Client: How does a small binder grip a surface where greasy side chains lie among charged ones? My target is an acyl carrier protein from an unclassified Streptomyces.

Target sequence: MDTIDPTDSLAVVAAAIAGEVEIATAELDLDCPIRSIPGLESVKLLRAIAEIERVRSVAIPDDFLFEAETARELAGLIEGLPKESS

Starting minibinder: SRIWIPLEVESPRFRIRALIDYLPDSNTLRAYVLERDDNGRRVPVSSVDITVKEDGGRVVVNVNKSDSLSEEEIEAVAQAAVKAVQEALKEQ

Modelled complex:
Amino acid sequence: MDTIDPTDSLAVVAAAIAGEVEIATAELDLDCPIRSIPGLESVKLLRAIAEIERVRSVAIPDDFLFEAETARELAGLIEGLPKESS
Amino acid sequence: SRIWIPLEVESPRFRIRALIDYLPDSNTLRAYVLERDDNGRRVPVSSVDITVKEDGGRVVVNVNKSDSLSEEEIEAVAQAAVKAVQEALKEQ
């Protein structure tokens, strides 16, 4: 894992998705449709979401998966989430 | 290549959300049905595999494990999944 600022939602989302499809985070196209990312299937997406929830301490609503088309859009929605109580 | 598609099926009796993958090697749609657990975390509680016939007019439903879905719910998910994938492939 590269040095990723855990408060940077875009960096965390990019790293989680790139990790599931085994590419460098910098190679991930943040602006293409998530469903077009090579190798990304539903189970891998769900694992990436769980990792993002852990790192950002948030609960990501299912609605975000239906609303966001790109990783950048998903990160923007996540940035607005309140942290969960510990 | 695989395609995942968000799917929502809603009726007065139930509301089902799923993610759909298309598995071209076996011509199968796999729907991962989502529910929140007691802690509010999203978990896939079951999967529904739907075999699409070559002529495209028949749906054969195979359920690998489904402890939380009735036969009516499985059929609704299968019908909605086939429609959603057909529409997505037409747009591609």
């Amino acid at each position: 894992m590269d040095t990723i600022d855990p408060t940077d939602s875009l960096a965390v989302v990019a790293a989680a998705i790139a990790g599931e499809v085994e590419i460098a985070t910098a190679e991930l196209d943040l602006d293409c449709p998530i469903r077009s990312i090579p190798g990304l299937e539903s189970v891998k997406l769900l694992r990436a979401i769980a990792e993002i929830e852990r790192v950002r301490s948030v609960a990501i609503p299912d609605d975000f998966l239906f609303e966001a088309e790109t990783a950048r859009e998903l990160a923007g929605l996540i940035e607005g989430l309140p942290k969960e109580s510990s | 290549s695989r395609i995942w598609i968000p799917l929502e099926v809603e009726s007065p009796r139930f509301r089902i959300r799923a993610l759909i993958d298309y598995l071209p090697d076996s011509n199968t749609l796999r729907a991962y049905v989502l529910e929140r657990d007691d802690n509010g975390r999203r978990v896939p509680v079951s999967s529904v595999d739907i075999t699409v016939k070559e002529d495209g007019g028949r749906v054969v439903v195979n359920v690998n494990k489904s402890d939380s879905l009735s036969e009516e719910e499985i059929e609704a998910v299968a019908q909605a999944a086939v429609k959603a994938v057909q529409e997505a492939l037409k747009e591609q």

Consultant: It has to cover the nonpolar groups without burying charges that lack partners. All structures and binding effects here are computed, not measured.

Client: What if the binder's Leu34 goes to Val and Arg36 to Tyr?

Consultant: Predicted affinity decreases, and no reliable pose emerges. In the starting binder, Leu34 rests on the target's Leu46, while Arg36 pairs with its Asp62 and hydrogen-bonds to its Ile60 backbone. Val is shorter and Tyr uncharged, so either could be responsible.

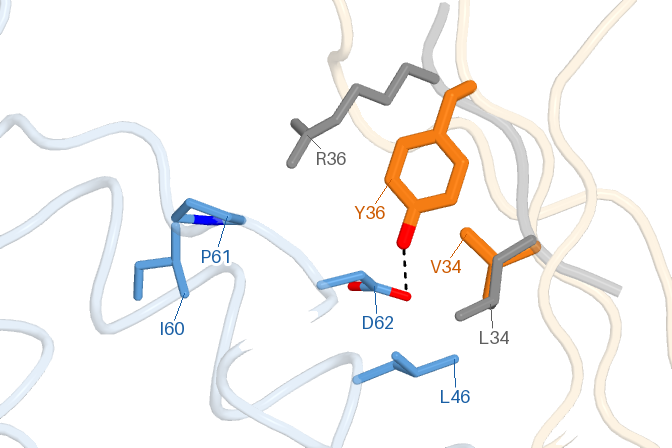
Leu34 to Val and Arg36 to Tyr near the target's Leu46, Ile60 and Asp62, with old side chains gray, new ones orange and target residues blue. Dashes in these pictures mark polar contacts in a single prediction; a bond that most other predictions lack is treated as absent in the text.

Client: Leu19 to Lys, Leu34 to Phe and Arg36 to Trp?

Consultant: This candidate is predicted to weaken binding, with an uncertain pose. Leu19, on the second strand, covers the target's Ser42 and Leu46. Lys might bury a charge there, though two bulky rings arrive too.

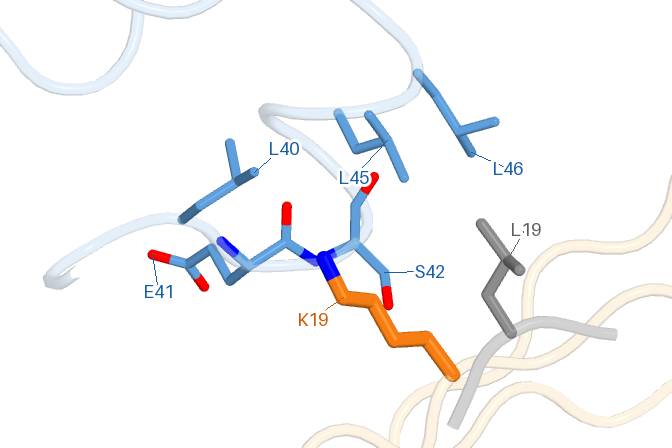
Leu19 to Lys, overlaid on the earlier pose, near the target's Ser42, Leu45 and Leu46.

Client: Arg2 to His, Arg17 to Tyr and Ala18 to Val?

Consultant: They are predicted to impair binding and leave the placement unclear. Arg2 lies against the target's Glu41, Arg17 forms a salt bridge with its Asp63, and Ala18 only grazes its Phe66. Removing positive charge near those acids may be costly.

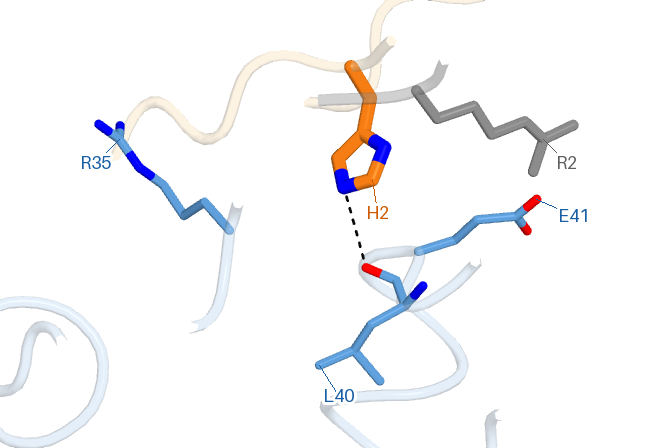
Arg2 to His near the target's Arg35, Leu40 and Glu41.

Client: Leu19 to Phe, Arg36 to Phe and Arg42 to Leu?

Consultant: Predicted affinity decreases, without a dependable pose. The binder's loop residue Arg42 bridges the target's Glu53 and Asp62 and bonds to its Ile60 backbone. Nonpolar replacements for the two arginines cannot supply such bonds.

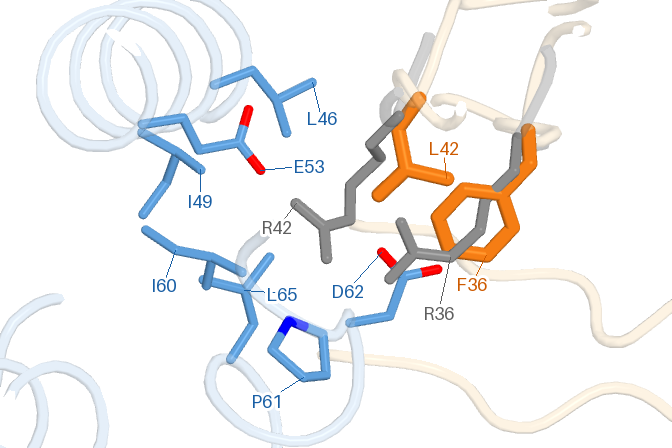
Arg42 to Leu and Arg36 to Phe, overlaid on the earlier pose, near the target's Glu53, Ile60 and Asp62.

Client: Pro6 to Val, Arg17 to Asn and Arg36 to Met?

Consultant: The set is predicted to weaken binding, and its pose is doubtful. It alters Pro6 and Arg17, which both touch the target's Phe66, and removes the charges paired with its Asp62 and Asp63. No single cause stands out.

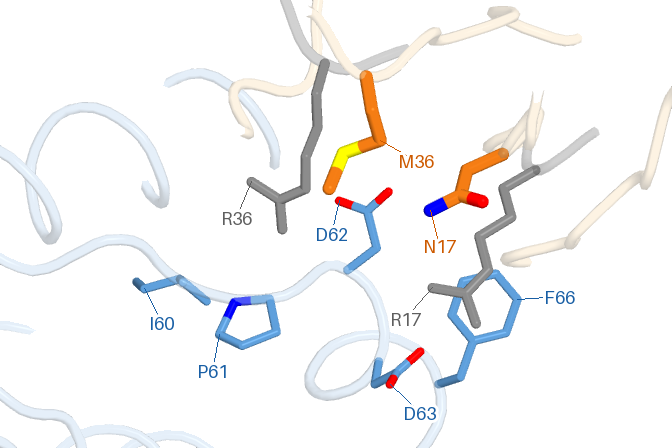
Arg17 to Asn and Arg36 to Met, overlaid on the earlier pose, near the target's Asp62, Asp63 and Phe66.

Client: Pro6 to Val with Tyr32 to Phe?

Consultant: That pair is predicted to impair binding, with no trustworthy pose. Tyr32, on the third strand, lies against the target's Ser42 and Val43. Phe drops a hydroxyl and Val relaxes proline's backbone constraint, but the contacts don't explain the result.

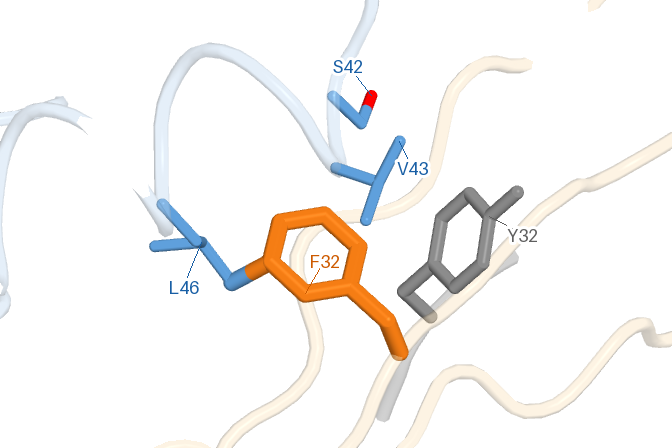
Tyr32 to Phe near the target's Ser42, Val43 and Leu46.

Client: Arg2 to Trp, Glu8 to Lys and Asp21 to Glu?

Consultant: Predicted affinity decreases, and the pose is unresolved. Glu8 has no steady partner, but Asp21 hydrogen-bonds to both the side chain and backbone of the target's Ser42. The longer Glu may not fit, and Arg2's charge disappears as well.

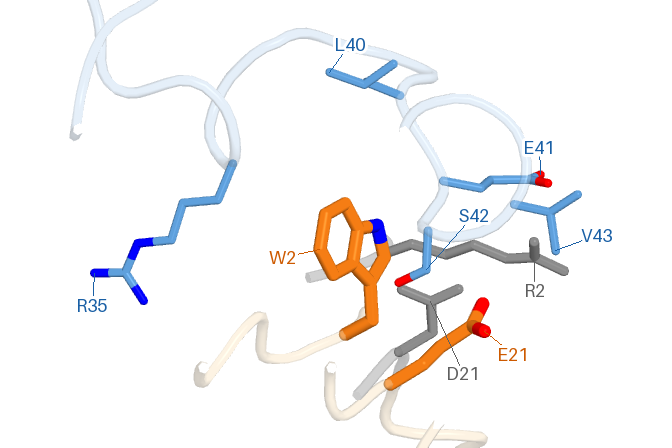
Arg2 to Trp and Asp21 to Glu near the target's Glu41 and Ser42.

Client: Pro44 to Ile alone?

Consultant: It is predicted to strengthen binding, so this becomes the working design. Both loop residues touch the target's Leu46, which the larger Ile may cover better. The first strand also adjusts: the binder's Ile3 gains contacts while Arg2 and Trp4 lose some.

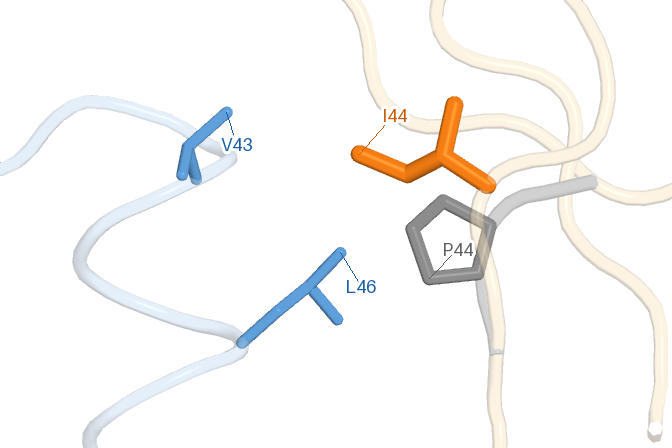
Pro44 to Ile near the target's Val43 and Leu46.

Client: Trp4 to Met, Leu7 to Ile and Tyr32 to Trp?

Consultant: Predicted affinity increases, and all three carry forward. Trp4 by now only brushes the target's Arg35, whereas flexible Met nestles among its Ile34, Arg35, Leu40, Glu41, Ser42 and Leu45. The binder's Ile3 loses its contacts, and Arg2 forms a salt bridge with the target's Glu41. Positions 7 and 32 keep their partners, making Met a plausible but unisolated cause.

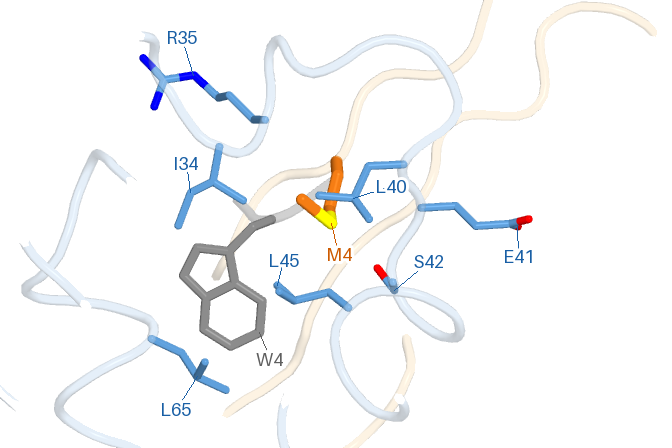
Trp4 to Met near the target's Ile34, Arg35, Leu40 and Leu45.

Client: Leu34 to Lys?

Consultant: This is predicted to weaken binding greatly, leaving no credible pose. Leu34 sits against the target's Leu46 and Asp62. Despite the nearby acid, this spot seems to need a nonpolar side chain.

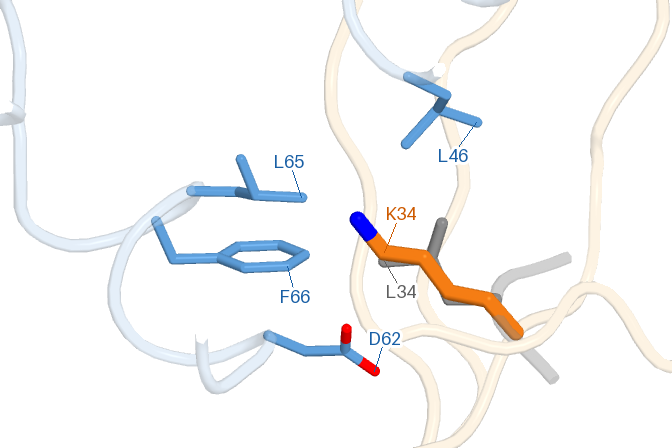
Leu34 to Lys, overlaid on the earlier pose, near the target's Leu46, Asp62 and Phe66.

Client: Arg2 to Asp and Ile20 to Leu?

Consultant: Predicted affinity decreases sharply. The salt bridge to the target's Glu41 vanishes, and the binder's Met4 loses part of its packing. Position 20 skims the target's Ser42 either way, so placing one acid near another is the likelier problem.

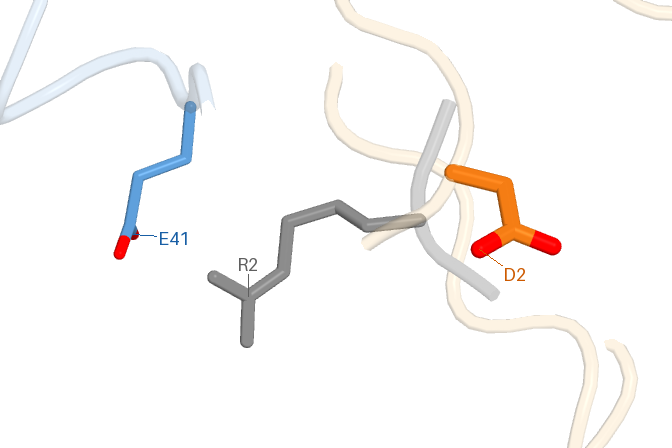
Arg2 to Asp near the target's Glu41.

Client: Glu8 to Arg and Ile20 to Gly?

Consultant: Together they are predicted to improve binding greatly, and both join the working design. Glu8 hardly reaches the target's Phe66, while Arg lies against it and pairs with the target's Asp63. Gly20 makes a backbone hydrogen bond to the target's Ser42, perhaps because less bulk permits a closer approach. The binder's Leu19 gains the target's Leu45, though Arg36 loses its salt bridge. Either substitution could drive the gain.

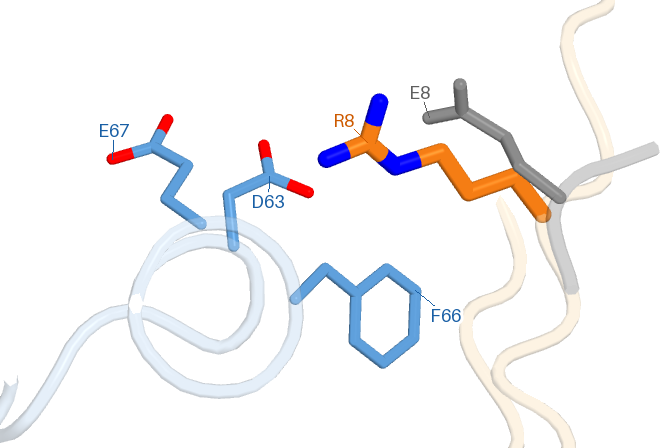
Glu8 to Arg near the target's Asp63, Phe66 and Glu67.

Client: Arg15 to Asn, Leu34 to Val and Arg41 to Asp?

Consultant: A large decrease in affinity is predicted. Leu34 now spans the target's Leu46, Asp62 and Phe66, but Val reaches only Leu46. Binder positions 15 and 41 make no lasting contact, although making the binder more negative near an acidic target could also hurt.

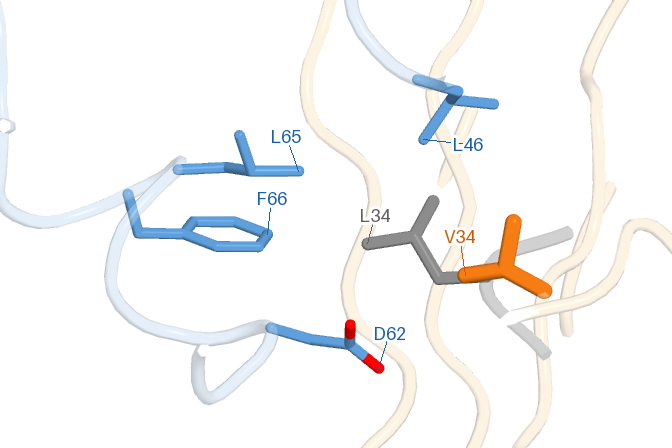
Leu34 to Val near the target's Leu46, Asp62 and Phe66.

Client: Leu34 to Ile?

Consultant: Even this isomer is predicted to impair binding. Ile keeps the target's Leu46 and Asp62 but misses its Phe66, and the binder's Arg42 slips off the target's Ala50. Leucine's shape apparently matters along with its greasiness.

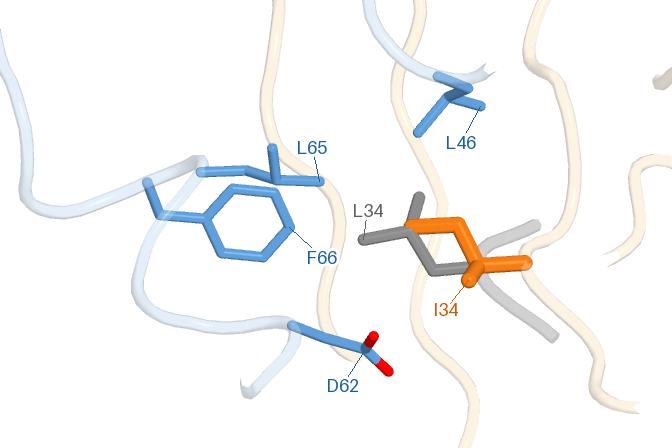
Leu34 to Ile near the target's Leu46, Asp62 and Phe66.

Client: Phe14 to Gly, Arg17 to Asn and Asn27 to Gly?

Consultant: Predicted affinity increases, so the working design takes all three. Asn17 trades the salt bridge with the target's Asp63 for a hydrogen bond to its Asp62, still touching its Phe66. Neither glycine has a steady target contact. Asn17 appeared earlier in a candidate that fared worse, so its value may depend on the accompanying residues.

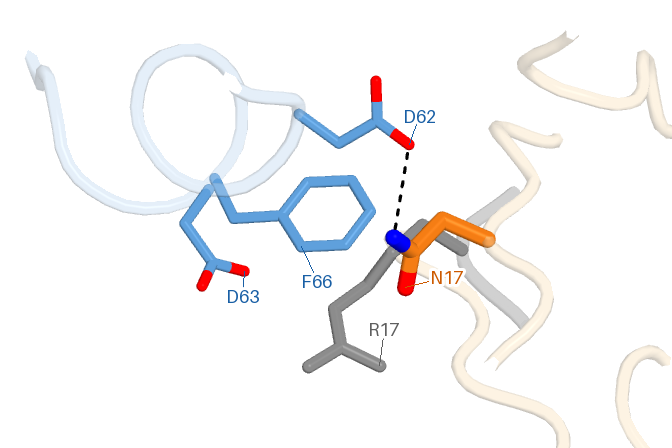
Arg17 to Asn near the target's Asp62, Asp63 and Phe66.

Client: Leu19 to Gln and Arg42 to His?

Consultant: They are predicted to weaken binding. Gln keeps the target's Ser42 but loses its Leu45 and Leu46. His hydrogen-bonds to the target's Glu53 and Asp62, where Arg made salt bridges, and loses its Ile60 backbone. The binder's Arg36 regains its salt bridge, apparently without compensating.

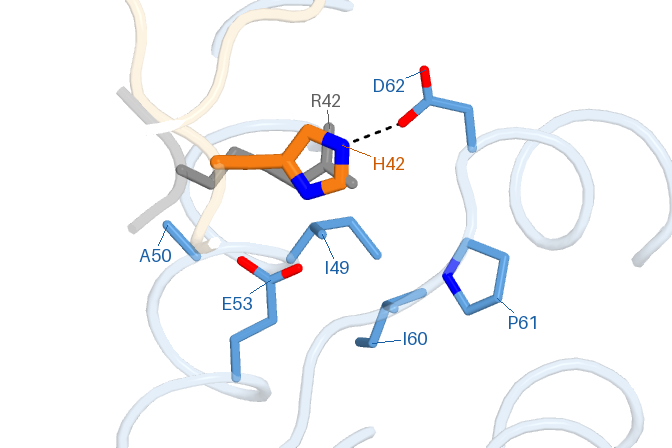
Arg42 to His near the target's Glu53, Ile60 and Asp62.

Client: Leu19 to Ala?

Consultant: Predicted affinity decreases steeply. Leu19 covers the target's Ser42, Leu45 and Leu46, while Ala makes only glancing contacts. The pose shifts, and the binder's Asn17 and Gly20 lose their hydrogen bonds, suggesting that Leu19 seats the whole strand.

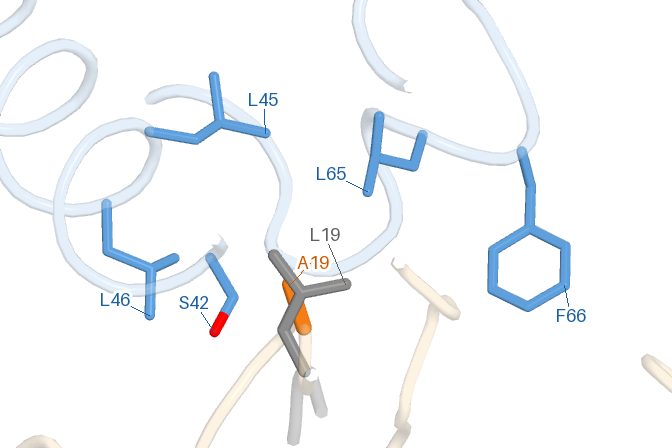
Leu19 to Ala near the target's Ser42, Leu45 and Leu46.

Client: Which design is best overall?

Consultant: The one combining Trp4 to Met, Leu7 to Ile, Glu8 to Arg, Phe14 to Gly, Arg17 to Asn, Ile20 to Gly, Asn27 to Gly, Tyr32 to Trp and Pro44 to Ile. Its predicted affinity is far above the start's, and its interface is modelled with confidence.

Final sequence: SRIMIPIRVESPRGRINALGDYLPDSGTLRAWVLERDDNGRRVIVSSVDITVKEDGGRVVVNVNKSDSLSEEEIEAVAQAAVKAVQEALKEQ

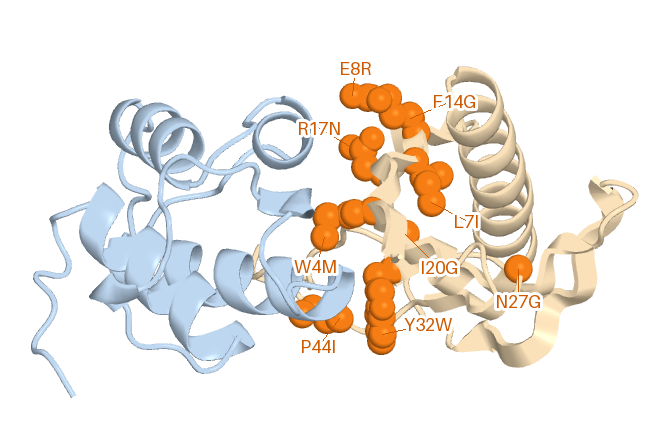
The final complex, with the target pale blue, the binder pale orange and side chains that differ from the start as orange spheres.

Client: So what does this target want?

Consultant: The predictions favor a closely fitted nonpolar core: binder Leu19, Leu34 and Ile44 around the target's Leu46, with Leu34 also reaching its Phe66 and Met4 against its Leu45. Around that core, they favor binder Arg2 beside the target's Glu41, Arg8 and Asn17 at its Phe66, and Arg36 and Arg42 at its Ile60 backbone and the flanking acids Glu53 and Asp62. Binder Gly20 and Asp21 supply hydrogen bonds to the target's Ser42, though these polar preferences come from combined substitutions. The predictions argue against shrinking Leu19, reshaping or charging Leu34, putting an acid at binder position 2, and stripping the charge from Arg36 or Arg42.